# Side-chain swaps in a minibinder for elongation factor 1-beta

The target is elongation factor 1-beta from Candidatus Marsarchaeota.

Target sequence, possibly a single domain: MAKGKVVVVAKIYPKDINTDRNMILQLLSLKLNGIAEIKKVEEEPIAFGLVALKLHMVLPEDTEGGTDVIENAASSIELISNVEITHVYRL

Starting binder: SNPLDEPFTEEQMRAVVAEVEAEYGRPHSPRSLRTLERARKEMPRDDLDIFHFIAGILIEDDIAAAQ

The two are predicted to dock like this:
């Protein structure tokens, strides 16, 4: 079960302080359905009012394109200004 | 290999493992513990929270395998 999984941690940066972070999470969950599982979500204050989402995800180690599937999903969401893959651990 | 990026200690690992096992009410399987020891050696000290997350993933897998 744990064999063949990859843990990916990513920071998702909203456009600005007024951006609905719950909407970001809902859209990402839809786009990643069947691709990667979002297991844990944390909020990380960046600056006054601006809060990033820190996502802990699990995906199969043989996923075509690796973390590109996550980056591509995020790039399709207008509410997101940037995505940063911070950690990748193979189990 | 950067000599300044050392892994967290066995004591830190045991504390995290004990916390996760208490939360789920069961021990990790021997295989999961071997995976966790390998992960500990590869992770810098700053990633203890990620190690905690991985320990949770592995114990959930152990529970699923037992059913």

Every structure and outcome here reflects a prediction model's view of the interface, not a laboratory measurement.

## The loop before helix 3 and the polar contacts

The starting binder serves as the reference. The first mutant changes its loop residue aspartate 47 to serine; the aspartate hydrogen-bonds to the target's His87. Computed binding goes down sharply, and the model finds no reliable pose. Serine may be too short to keep that bond, or the negative charge may matter.

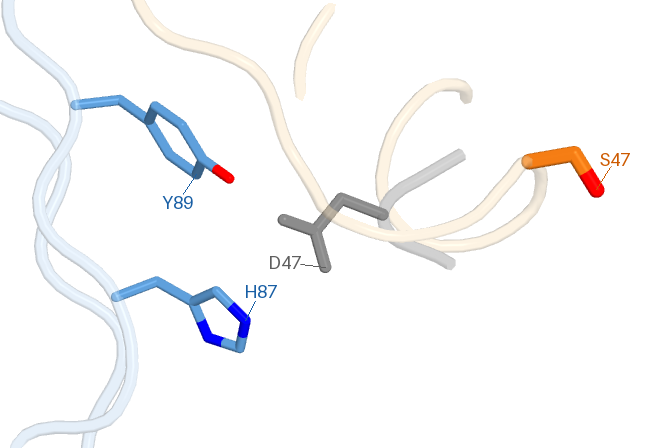
Aspartate 47 to serine, overlaid on the reference pose, with the old side chain gray, the new one orange, and target His87 and Tyr89 blue. Only one of the repeated predictions is pictured each time, with dashes for its possible hydrogen bonds; a bond that most other predictions lack is treated as absent in the text.

Next come methionine 43 to valine and glutamate 60 to lysine. Met43, in the loop, rests against target Tyr89, while Glu60, on helix 3, forms a salt bridge with target Lys39. The mutant is predicted to bind much more weakly. Its placement is uncertain; repulsion between the lysines is plausible, but either swap could be responsible.

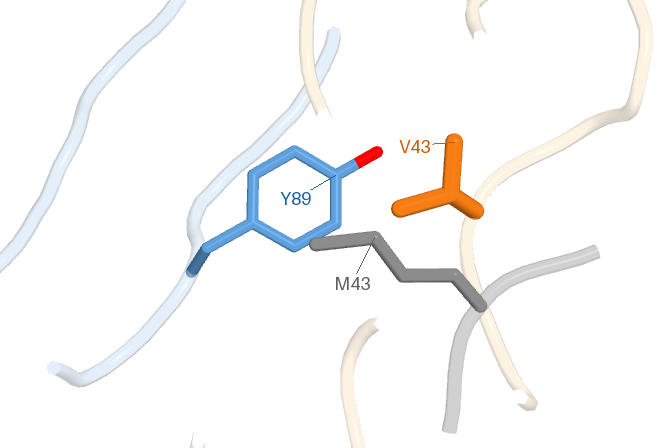
Methionine 43 to valine, beside target Tyr89.

## Helix 3 against the target's strands

On helix 3, Phe53 lies against the target's Val7, Lys39 and His56. Swapping phenylalanine 53 to aspartate makes the mutant less likely to bind, by the model. No dependable pose emerges, and a small charged group probably cannot replace the ring's broad nonpolar surface.

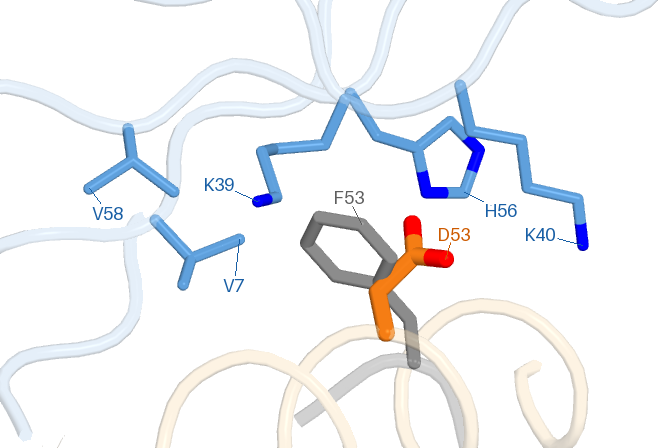
Phenylalanine 53 to aspartate, with target Val7, Lys39 and His56.

The same ring is replaced in the swap of phenylalanine 53 to glutamine. Computed binding goes down, again without a clear pose. Glutamine is neutral, so lost packing explains both results better than charge alone.

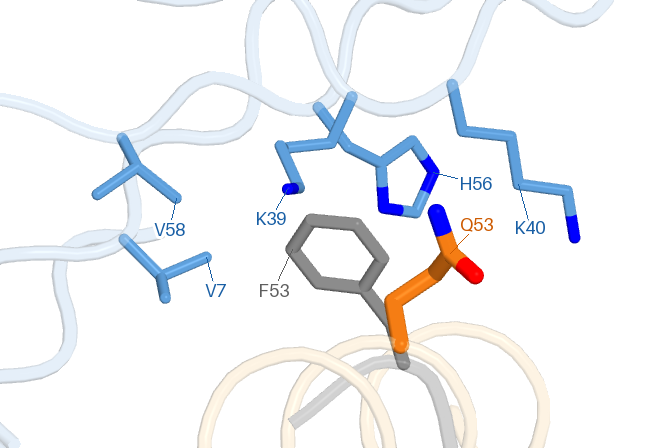
Phenylalanine 53 to glutamine, with target Val7, Lys39 and His56.

One turn along, a mutant changes isoleucine 57 to valine, where the isoleucine touches target Lys39 and Val58. It is predicted to bind more tightly and becomes the reference. Val57 keeps those partners and adds target Leu91, while binder Asp47 now also packs against target His87. Removing one carbon may let the helix settle more snugly.

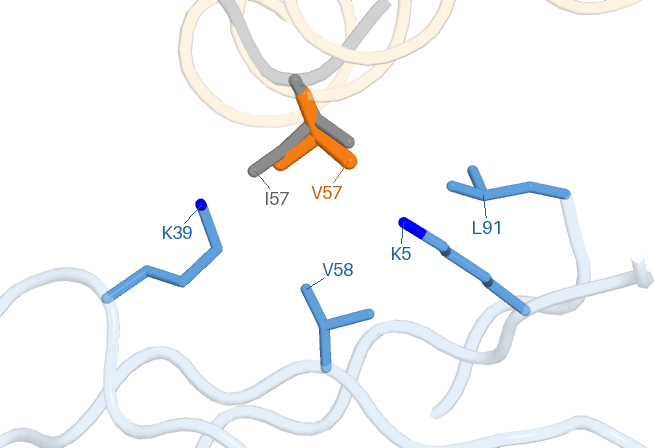
Isoleucine 57 to valine, among target Lys5, Lys39, Val58 and Leu91.

Isoleucine 50 to methionine is then paired with phenylalanine 53 to isoleucine. In the reference, Ile50 contacts target Val9 and His87, and Phe53 spans target Val7, Lys39, Lys40, His56 and Val58. Computed binding falls steeply. Met50 adds target Val7 and Tyr89, and binder Asp49 gains a salt bridge to target Lys40, but Ile53 misses Val7 and Val58. The binder's Asp47 also loses target His87, and its Val57 loses target Lys39. Together the swaps seem to shift the helix, costing more than the new contacts repay.

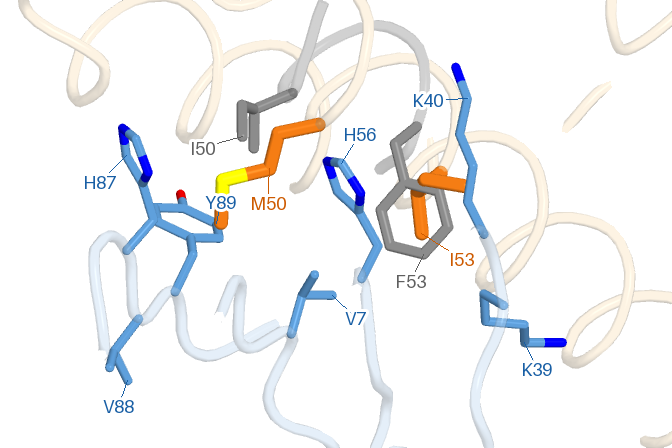
Isoleucine 50 to methionine and phenylalanine 53 to isoleucine, with target Val7, Lys39, Lys40, His56, His87 and Tyr89.

## Helices 2 and 3 around the target's C-terminal end

Another mutant combines glutamate 42 to aspartate with valine 57 to alanine. Glu42, on helix 2, touches and hydrogen-bonds to target Tyr89; Val57 meets target Lys39, Val58 and Leu91. By the model, this mutant is far less likely to bind, and it has no settled pose. Both side chains are shorter, so either may fall short of its partners.

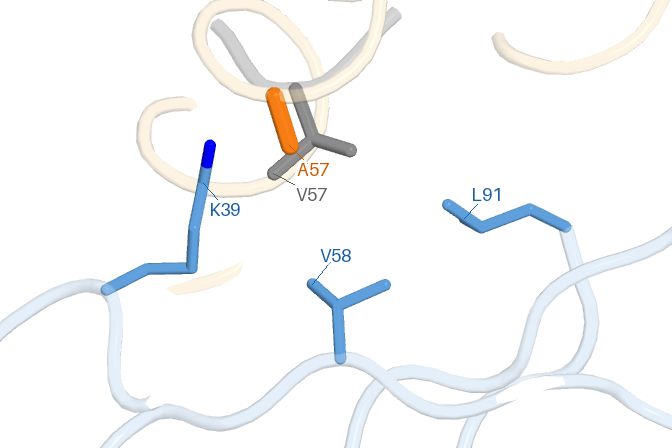
Valine 57 to alanine, with target Lys39, Val58 and Leu91.

Phenylalanine 53 to tyrosine adds a hydroxyl to the ring that covers target Val7, His56 and their neighbours. Computed binding drops a long way. The pose is unreliable, but the site may lack room or a hydrogen-bond partner for the hydroxyl. Taken together, the swaps here suggest a need for phenylalanine's shape and nonpolar character.

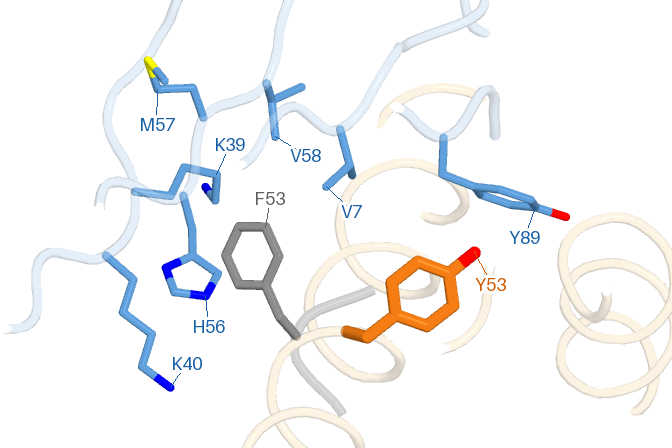
Phenylalanine 53 to tyrosine, overlaid on the reference pose near target Val7, Lys39, His56 and Val58.

Binder Leu58 leans on target Leu91. With leucine 58 to isoleucine, the mutant is predicted to bind far more weakly, and the model cannot place it with confidence. The residues are equal in size, so branching nearer the backbone may disturb the packing or the helix.

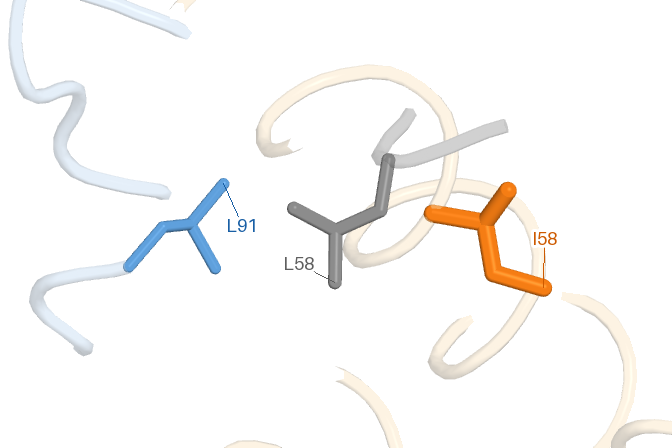
Leucine 58 to isoleucine, overlaid on the reference pose beside target Leu91.

The next pair is threonine 35 to isoleucine and leucine 48 to arginine. Thr35, on helix 2, touches target Leu91, whereas Leu48, on helix 3, has no lasting target contact. Computed binding goes down heavily, leaving no trustworthy pose. Arginine might disrupt the binder's own packing, though this mutant cannot separate the swaps.

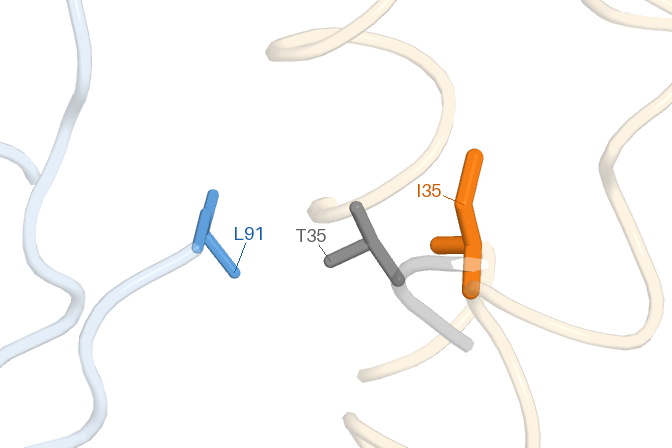
Threonine 35 to isoleucine, overlaid on the reference pose beside target Leu91.

Glutamate 42 to aspartate now comes with methionine 43 to valine; both original residues lie against target Tyr89. The mutant is predicted to bind more weakly. Both replacements still touch the tyrosine, but Asp42 lacks the glutamate's hydrogen bond. Shorter reach at either position could explain the decline.

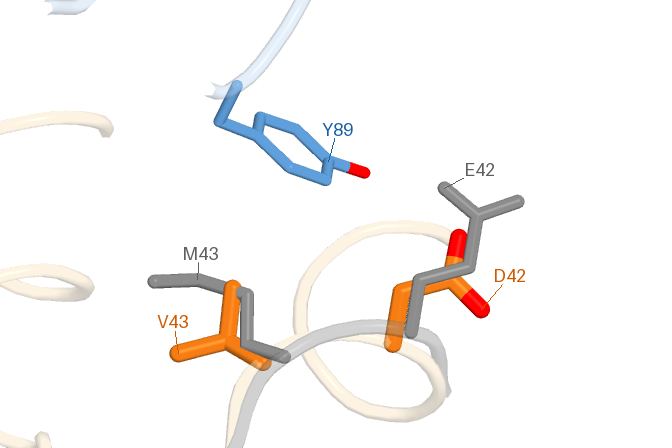
Glutamate 42 to aspartate and methionine 43 to valine, around target Tyr89.

Binder Ala39, on helix 2, also touches target Tyr89 and hydrogen-bonds to it through the backbone. On swapping alanine 39 to leucine, computed binding goes up, making this mutant the reference. Leu39 packs against the tyrosine, which loses its hydrogen bonds to binder positions 39 and 42 but gains one to Asp47, plus contact with binder Ile50. Asp47 stops packing against target His87, and binder Arg38 approaches the like-charged target Arg90. Better enclosure of Tyr89 probably outweighs these costs.

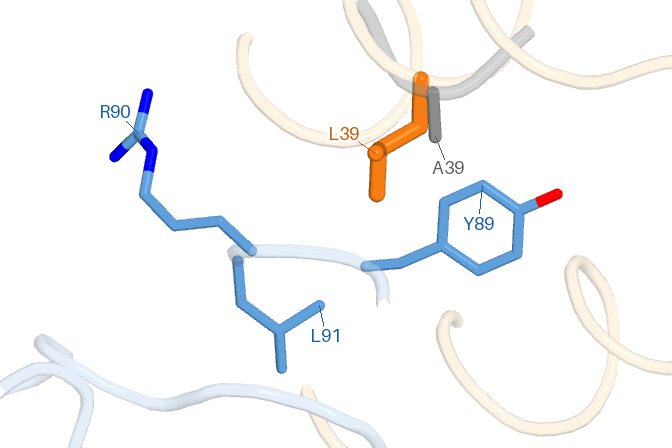
Alanine 39 to leucine, with target Tyr89, Arg90 and Leu91.

## The interface rim and the surface beyond

Phenylalanine 8 to isoleucine and glutamate 11 to alanine alter an early binder loop and helix 1, where neither residue steadily contacts the target. The mutant is more likely to bind, by the model, and both swaps enter the reference. The new residues make no steady target contact either, so the contacts do not explain the gain.

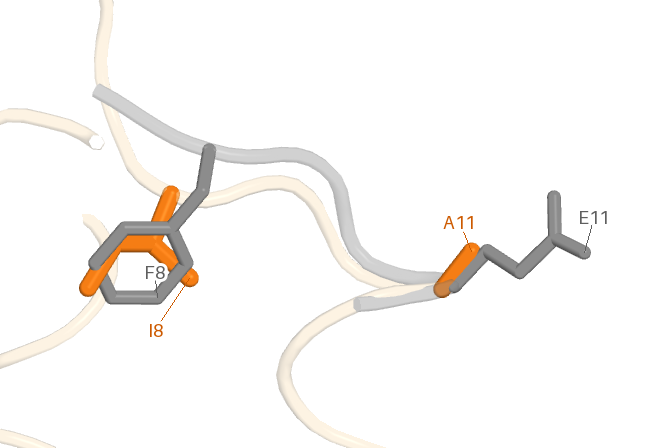
Phenylalanine 8 to isoleucine and glutamate 11 to alanine, with no target residue close enough to draw.

Glutamate 60 to proline replaces the salt-bridge partner of target Lys39. Predicted binding is much weaker, with no well-defined pose. Proline removes the charge and tends to break helices, and both effects may contribute.

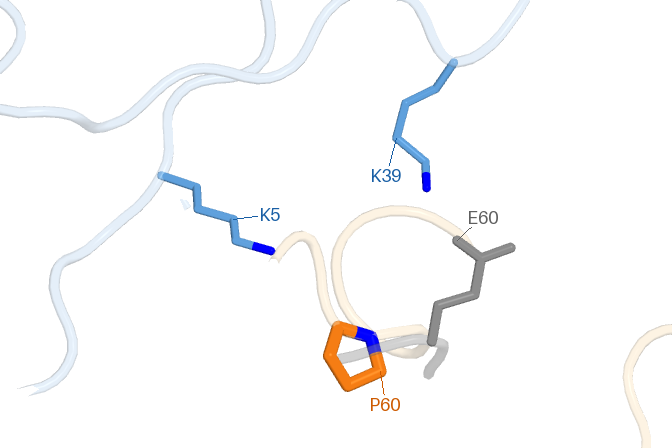
Glutamate 60 to proline, overlaid on the reference pose near target Lys5 and Lys39.

Threonine 9 to serine, in the early loop, accompanies glutamate 23 to lysine, on helix 1. Neither original residue has a regular target partner. Computed binding stays about level, and the reference stands. The replacements also lack target partners, which probably explains the tolerance.

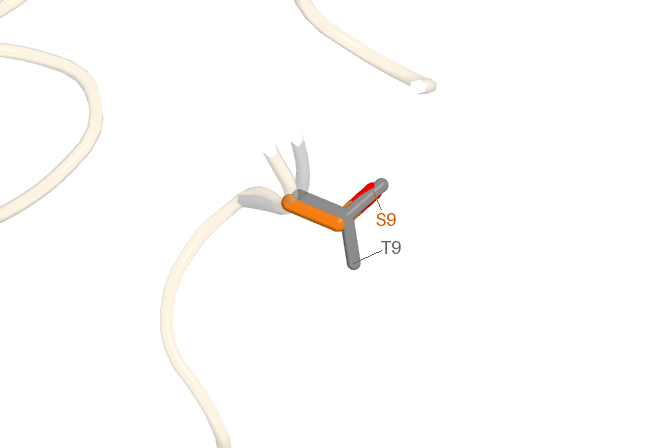
Threonine 9 to serine, with no target residue close enough to draw.

Binder Gly56 sits on helix 3 without consistently touching the target. After the swap of glycine 56 to glutamate, the mutant is predicted to bind about as tightly, so the reference is kept. Glu56 finds no steady target partner and may point into solvent.

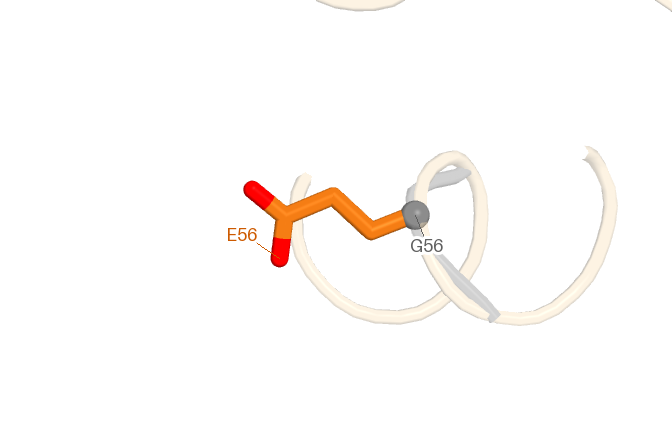
Glycine 56 to glutamate, with no target residue close enough to draw.

Threonine 35 to isoleucine is now made alone, at the contact with target Leu91. Computed binding is essentially unchanged, and the swap is not kept. Ile35 still touches Leu91, so either branched residue seems to fit. This casts suspicion on Arg48 in the earlier pair, although the reference has changed since.

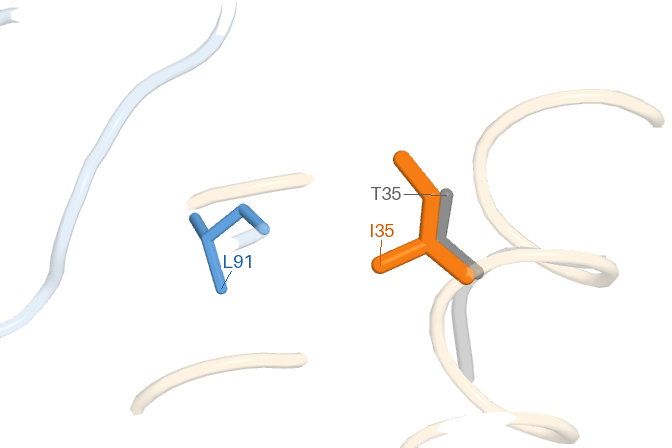
Threonine 35 to isoleucine, beside target Leu91.

## The whole interface

The best design carries phenylalanine 8 to isoleucine, glutamate 11 to alanine, alanine 39 to leucine and isoleucine 57 to valine. It is predicted to bind far more tightly than the start, with a confidently modelled interface.

Final binder: SNPLDEPITEAQMRAVVAEVEAEYGRPHSPRSLRTLERLRKEMPRDDLDIFHFIAGVLIEDDIAAAQ

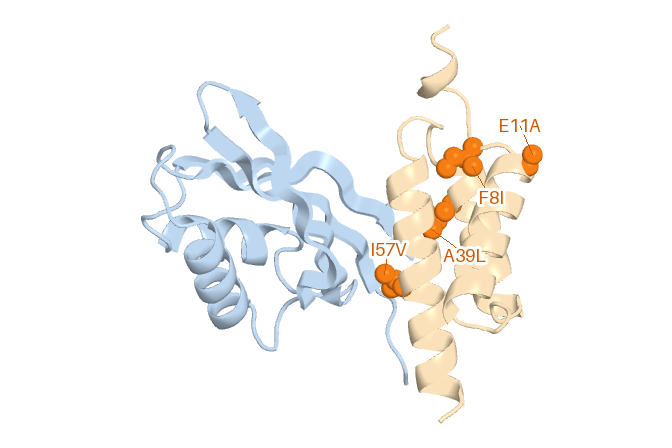
The final complex, with the target pale blue, the binder pale orange and side chains that differ from the start as orange spheres.

The predictions favor a nonpolar face on binder helix 3, with Ile50, Phe53, Ile54 and Val57 covering the target's Val7, Val9, Val58 and nearby side chains. Shape matters: phenylalanine is preferred at binder position 53, valine over isoleucine at 57, and leucine over isoleucine at 58. Around target Tyr89, the model favors binder Leu39, with the long Glu42 and Met43 retained.

The favored polar contacts pair binder Asp47 with target His87 and Tyr89, and binder Asp49, Glu60 and Asp61 with target Lys54, Lys39 and Lys5, respectively. In the binder, the predictions argue against serine at 47, polar groups at 53 and proline at 60. On evidence from paired swaps only, they also discourage arginine at 48, alanine at 57 and lysine at 60.